User: The target is a GntR C-terminal domain-containing protein from Corynebacterium.

Target sequence: MEEADLIEFSRNRGFQIVETKLSDVAQTFDMRLALEPRIAARAAKFRTPAQIEQMREILQAMQTHAQAGDEAVFFSWDKRLHDVILEAGGSTRAQDTLARLRMHTRILTHSTVRSERSLTEVNAQHLHIVEAIADGDAAALANAALLDARVEEIWEAHTGEF

Starting minibinder: SDELFREFKRLMRDDFDSFDDFLDYADEEMGYTDEEYIDLAYRFMKTVLGFSEDFLRQLRDMDEEEAYAVARTFLALAFVYFRPGSPVAYFLLN

Backbone model:
Amino acid sequence: MEEADLIEFSRNRGFQIVETKLSDVAQTFDMRLALEPRIAARAAKFRTPAQIEQMREILQAMQTHAQAGDEAVFFSWDKRLHDVILEAGGSTRAQDTLARLRMHTRILTHSTVRSERSLTEVNAQHLHIVEAIADGDAAALANAALLDARVEEIWEAHTGEF
Amino acid sequence: SDELFREFKRLMRDDFDSFDDFLDYADEEMGYTDEEYIDLAYRFMKTVLGFSEDFLRQLRDMDEEEAYAVARTFLALAFVYFRPGSPVAYFLLN
């Protein structure tokens, strides 16, 4: 049947059709698991009041665009939110890389098929993250850091080359 | 979903110290096989992440070692997702 609406919507018909491999998606999540939970837990420890205020202001903007159904602008603010969290966690260098990885997994998890998670539901999920950071609840965010053996292997390989 | 997946979700509410500790328990106490781990990951990907059955057929086309590696990634994500009070799954899924 139709296997990949994502592939068929190449903007320039002559653009390379890329078959999405489940193993590539798994590797993307491996990298995200190695980086994002640990950085978010550090953000909960080291964020400043100004960064919390910034995160809350971004959430407000995202809510406005979610209610308006303006998906492109909503996700540009989503990138800003994640970038502030990564900065608070001391990982500004990871911002562009993680934004690309989020795009890769986002396309696969909710693209095309239906209207599964509304933008307002997505934004409500971000509130839980920001609340944990604002509360300094590194333990709630560090639950994923309990993946320690795999995370440390990926992290050491990544950071040891710099 | 089947009894294996329901039991897996119930176990995720326990206080394992790490995903590796869960894997050790699943291997030694529950006797999970590689095939059972792969089936659990399949069900998580389908029912929680919403991956289509056509996309997930790739898991059957992999050799067993690769399929297990993929399963470990998604079971690690499931470990985070099903733990009570953890917002980090929302971070990873967005």

Advisor: The structures, and every verdict on whether binding rises, falls or holds, are computed rather than measured.

User: What does Phe91Leu/Leu92Arg do to the binder? Phe91 lies against target Glu36, His82, Ile85 and Ile129, and Leu92 against target Arg32, Leu33, Glu36 and Pro37.

Advisor: Computed binding goes down sharply, and the binder cannot be placed reliably. Arg92 may be the problem, bringing positive charge to a partly nonpolar site beside target Arg32, but this trial cannot separate the replacements.

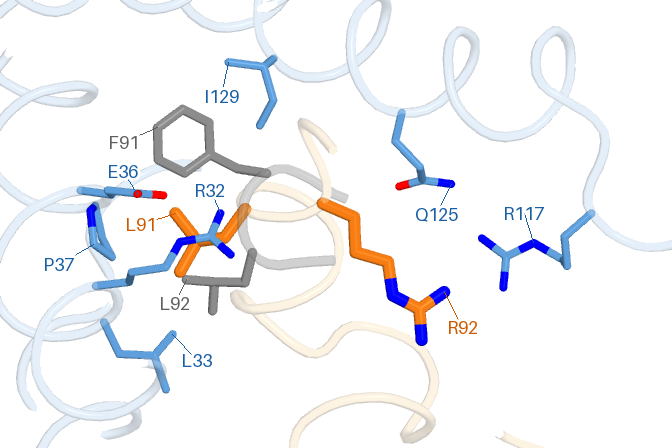
Phe91Leu/Leu92Arg near target Arg32, Leu33, Glu36 and Ile129, with old side chains gray, new ones orange and target residues blue. In every panel, a dashed line is a polar contact in that particular model; the text counts only contacts that most of the models share.

User: And Ser86Gln/Phe91His? Besides Phe91, this changes Ser86, a loop residue hydrogen-bonded to the backbone of target Ala140.

Advisor: Computed binding goes far down. Gln86 only grazes Ala140. His91 hydrogen-bonds to target His82 and keeps Ile129, but loses Glu36 and Ile85. A polar ring probably suits this largely hydrophobic pocket poorly, and the lost serine bond may also matter.

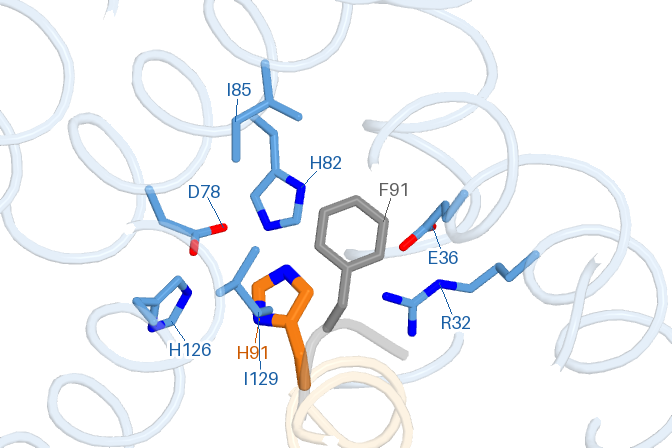
Phe91His among target Glu36, His82, Ile85 and Ile129.

User: What about Leu59Val/Phe74Lys? Both original residues touch target Leu22, and Phe74, in binder helix 5, also meets target Ala26 and Phe29.

Advisor: There is a large drop in computed binding, with no dependable placement. Lysine likely puts an unpaired charge against a nonpolar helix face, while the shorter valine may cover Leu22 less well.

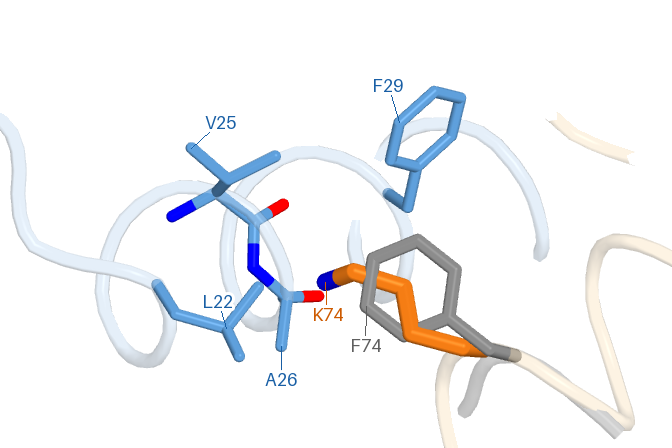
Phe74Lys beside target Leu22, Val25, Ala26 and Phe29.

User: Next is Phe19Arg/Phe79Glu. Phe19 rests on target Leu147 and shares a backbone hydrogen bond with Leu146, while Phe79 brushes both leucines.

Advisor: Computed binding goes down. The binder shifts, leaving Arg19 and Glu79 with only glancing contacts to target Leu33 and Ala144, respectively. Charged groups are presumably poor substitutes for aromatic rings beside those leucines.

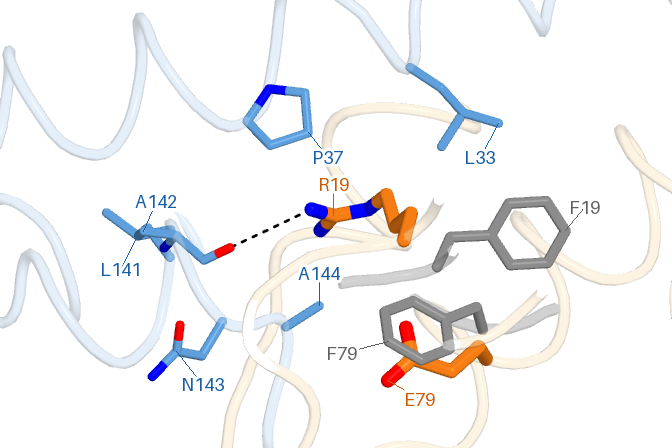
Phe19Arg/Phe79Glu with target Leu33, Pro37 and Ala144.

User: How does Gly85Val/Phe91Asp fare? Gly85 hardly reaches target Ala140, and Phe91 occupies the pocket by target Ile85 and Ile129.

Advisor: It takes computed binding down. The binder moves, and although Val85 settles against Ala140, Asp91 finds no lasting partner. Burying a carboxylate among isoleucines and near target Glu36 would probably be costly.

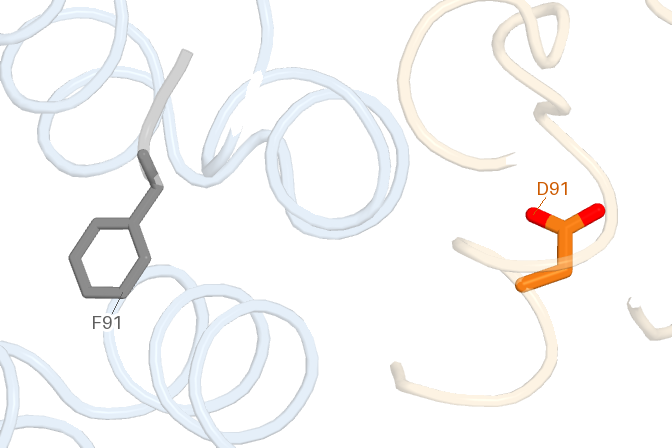
A close view of the binder's Phe91Asp replacement.

User: What happens with Ser18Ile/Ser86Tyr? Ser18 touches target Leu146, and Ser86 bonds to the backbone of target Ala140.

Advisor: Down goes computed binding. Ile18 only skims target Leu147, and Tyr86 skims Ala140 without the hydrogen bond. Serine's short reach may suit this loop better, though either replacement could be responsible.

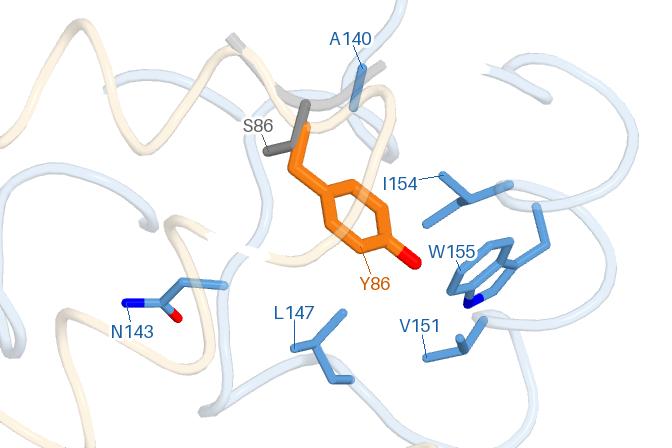
Ser86Tyr near target Ala140, Asn143 and Leu147.

User: And Val70Ser/Leu77Glu, in helix 5? Val70 contacts target Leu22, Ser23 and Ala26, and Leu77 contacts target Phe29.

Advisor: Computed binding goes down steeply, and the binder's position becomes uncertain. Both replacements make a hydrophobic stripe polar, probably weakening its match to the target helix. Glu77 could also be repelled by target Asp30.

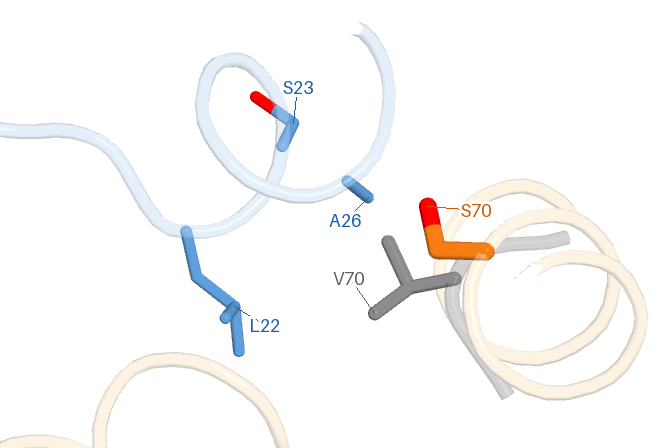
Val70Ser facing target Leu22, Ser23 and Ala26.

User: What of Ala76Arg/Val88Ile? Ala76 scarcely reaches target Leu33 and Leu147, while Val88 sits against target Pro37 and Leu141.

Advisor: Computed binding goes up, and this design becomes the parent. Arg76 forms salt bridges with target Asp30 and Asp148 and lies along Leu33 and Arg150. Ile88 keeps the Pro37 contact. Arginine's reach to two acids is the likelier explanation, although neither replacement is tested alone.

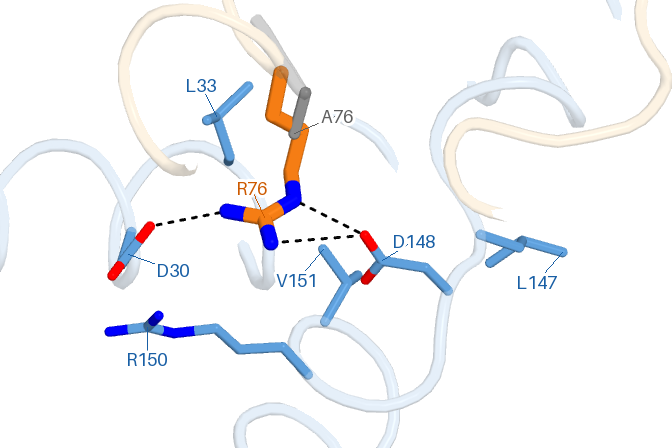
Ala76Arg among target Asp30, Leu33, Asp148 and Arg150.

User: How about Leu77Pro/Arg83Gln? In this parent, Leu77 touches target Phe29 and Leu33, and Arg83 touches target Ala145.

Advisor: Computed binding goes down by a wide margin, and no trustworthy arrangement emerges. Proline probably disrupts helix 5 as well as removing leucine's hydrophobic contacts. The part played by Gln83 is unclear.

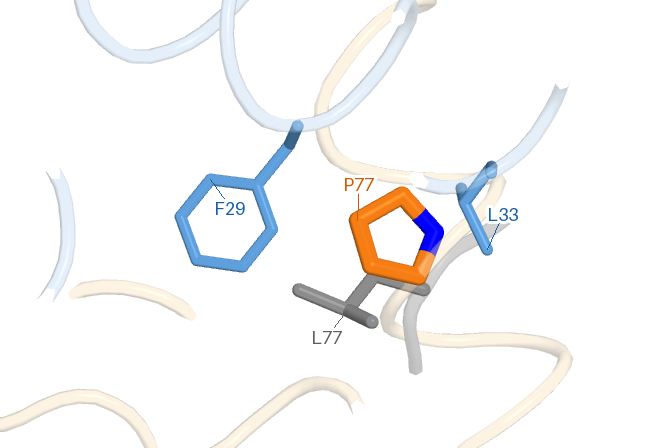
Leu77Pro next to target Phe29 and Leu33.

User: What does Val80Leu/Leu93Ile do? Val80 meets target Leu146, and Leu93 lightly brushes target Thr109 and Arg117.

Advisor: With this pair, computed binding goes up, so both replacements join the parent. Leu80 now rests on target Leu147, and Ile93 lies against Arg117. Binder Thr47 and Val48 also gain backbone hydrogen bonds to target Glu116 and Arg117. A closer fit to these target loops may explain the gain, but the credit cannot be divided.

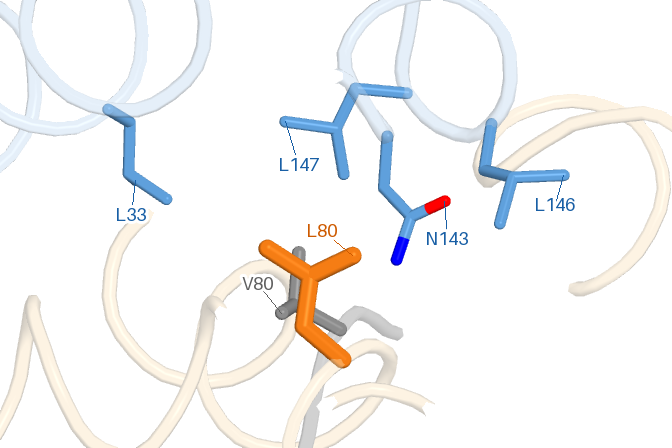
Val80Leu near target Leu33, Leu146 and Leu147.

User: Now Phe55Leu/Leu59His, in helix 4. Both original residues contact target Leu22, and Phe55 also reaches target Leu108.

Advisor: Computed binding stays about level, and the parent is kept. Leu55 touches target Thr20, Leu22 and Thr109, while His59 still meets Leu22. These positions appear to accept other side chains that keep Leu22 covered.

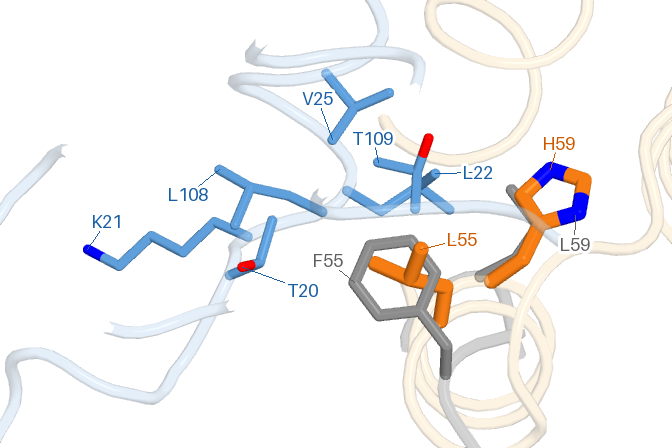
Phe55Leu/Leu59His around target Thr20, Leu22, Leu108 and Thr109.

User: And Phe55Tyr/Phe91Leu? Phe55 lies on target Leu22 and Leu108, and Phe91 now contacts target Glu36, His82, Ile85, Leu86 and Ile129.

Advisor: Computed binding is essentially unchanged, so the parent stays. Tyr55 keeps both contacts and adds a hydrogen bond to the backbone of target Thr20. Leu91 retains Glu36, His82 and Ile129. The pocket seems to tolerate a smaller hydrophobic residue, unless Tyr55 is masking a loss. That points toward Arg92 in the first trial, though the parent differed then.

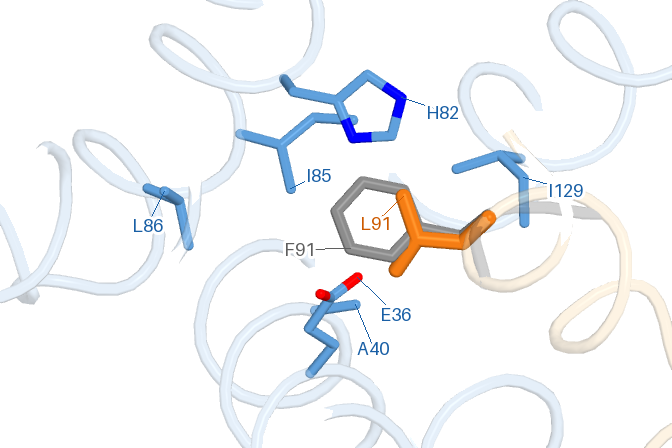
Phe91Leu among target Glu36, His82, Ile85, Leu86 and Ile129.

User: What about Thr47Glu/Leu92Ile? Thr47 touches target Glu116 and bonds to it through the backbone, while Leu92 contacts target Arg32, Leu33, Glu36 and Pro37.

Advisor: Little changes in computed binding, and neither replacement is carried forward. Glu47 preserves the backbone bond despite the like charge on Glu116. Ile92 keeps Arg32, Leu33 and Pro37 and trades Glu36 for target Phe29, so similar hydrophobic bulk apparently suffices.

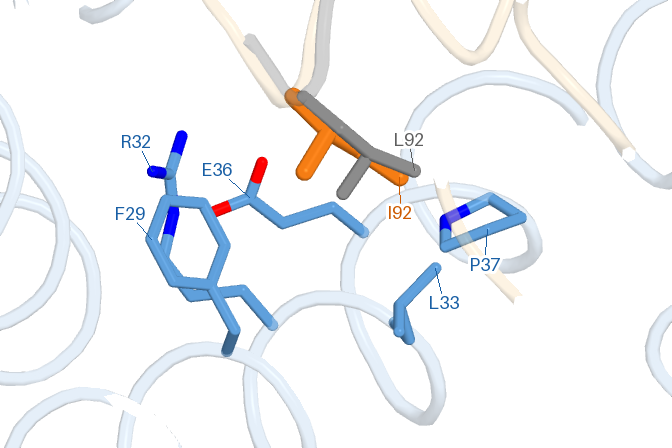
Leu92Ile beside target Phe29, Arg32, Leu33 and Pro37.

User: How does Leu80Gln/Asn94Pro do? Leu80 rests on target Leu147. The terminal Asn94 hydrogen-bonds to target Arg117 and Gln125 and touches Val122 and His126.

Advisor: Computed binding goes down. Gln80 bonds to target Asn143 and touches Leu146, but Pro94 merely grazes target Thr109 and Arg117. Binder Thr47 and Val48 also lose their backbone bonds to the target. Proline lacks asparagine's side-chain amide, which plausibly contributes, as may the loss of Leu80.

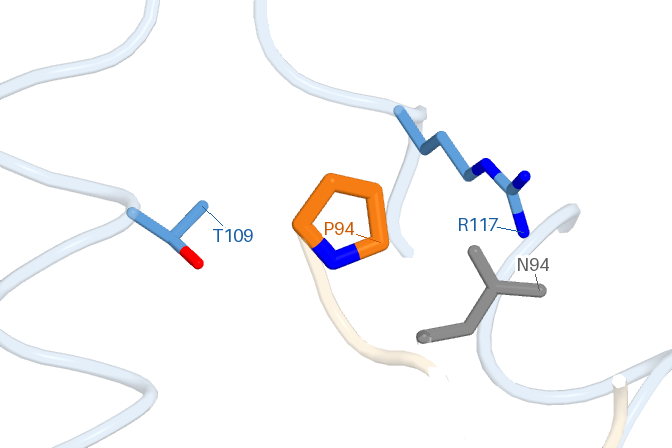
Asn94Pro with target Thr109 and Arg117.

User: And Ser86Asn/Phe91Asp? Ser86 now hydrogen-bonds to target Asn143, while Phe91 fills the pocket lined by target His82, Ile85, Leu86 and Ile129.

Advisor: The pair sends computed binding far down. The binder shifts, Asn86 loses the hydrogen bond, and Asp91 leaves the pocket to form a salt bridge with target Arg117. That charge pair probably cannot make up for the lost hydrophobic packing and serine bond.

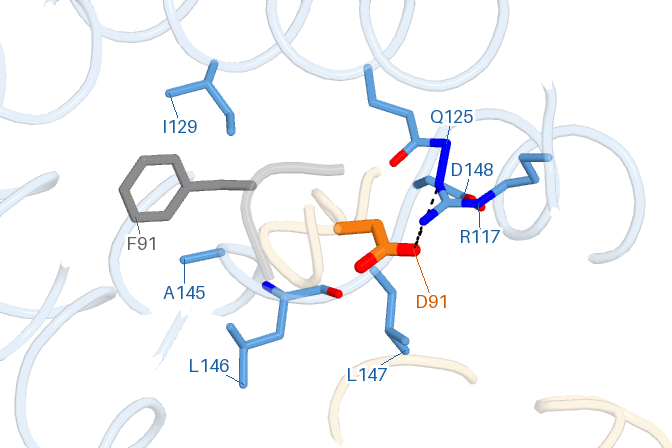
Phe91Asp near target Arg117, Gln125 and Leu147.

User: Which design comes out best overall?

Advisor: The one carrying Ala76Arg/Val80Leu/Val88Ile/Leu93Ile. Its computed binding is far above that of the start, and its interface is confidently predicted.

Final sequence: SDELFREFKRLMRDDFDSFDDFLDYADEEMGYTDEEYIDLAYRFMKTVLGFSEDFLRQLRDMDEEEAYAVARTFLRLAFLYFRPGSPIAYFLIN

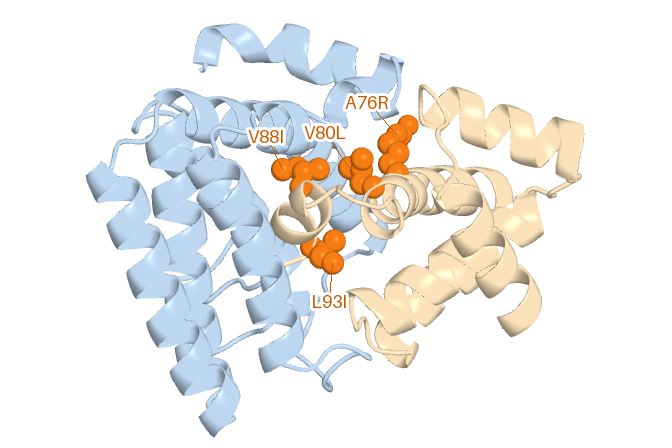
The whole final complex, with the target pale blue, the binder pale orange and side chains that differ from the start as orange spheres.

User: What does this target want from a binder?

Advisor: The predictions favor two main hydrophobic contact areas, though every inference rests on paired replacements. Binder Val70, Phe74 and Leu77 cover target Leu22, Ala26, Phe29 and Leu33. Binder Phe91 fills the pocket by target Ile85 and Ile129, with Leu92 against Leu33 and Pro37. Leucine at 91 and isoleucine at 92 appear tolerated, as does some variety at 47, 55 and 59. Binder Phe19, Phe79 and Leu80 add nonpolar cover for target Leu146 and Leu147, while Ile88 meets target Pro37 and Ile93 meets Arg117.

Polar groups are favored where they have partners: binder Arg76 between target Asp30 and Asp148, the small Ser86 by target Asn143, and Asn94 by target Arg117 and Gln125. The predictions argue against charged or polar residues at the two main hydrophobic areas, charges at binder positions 19 and 79, larger side chains at 86, and proline at 77 or 94.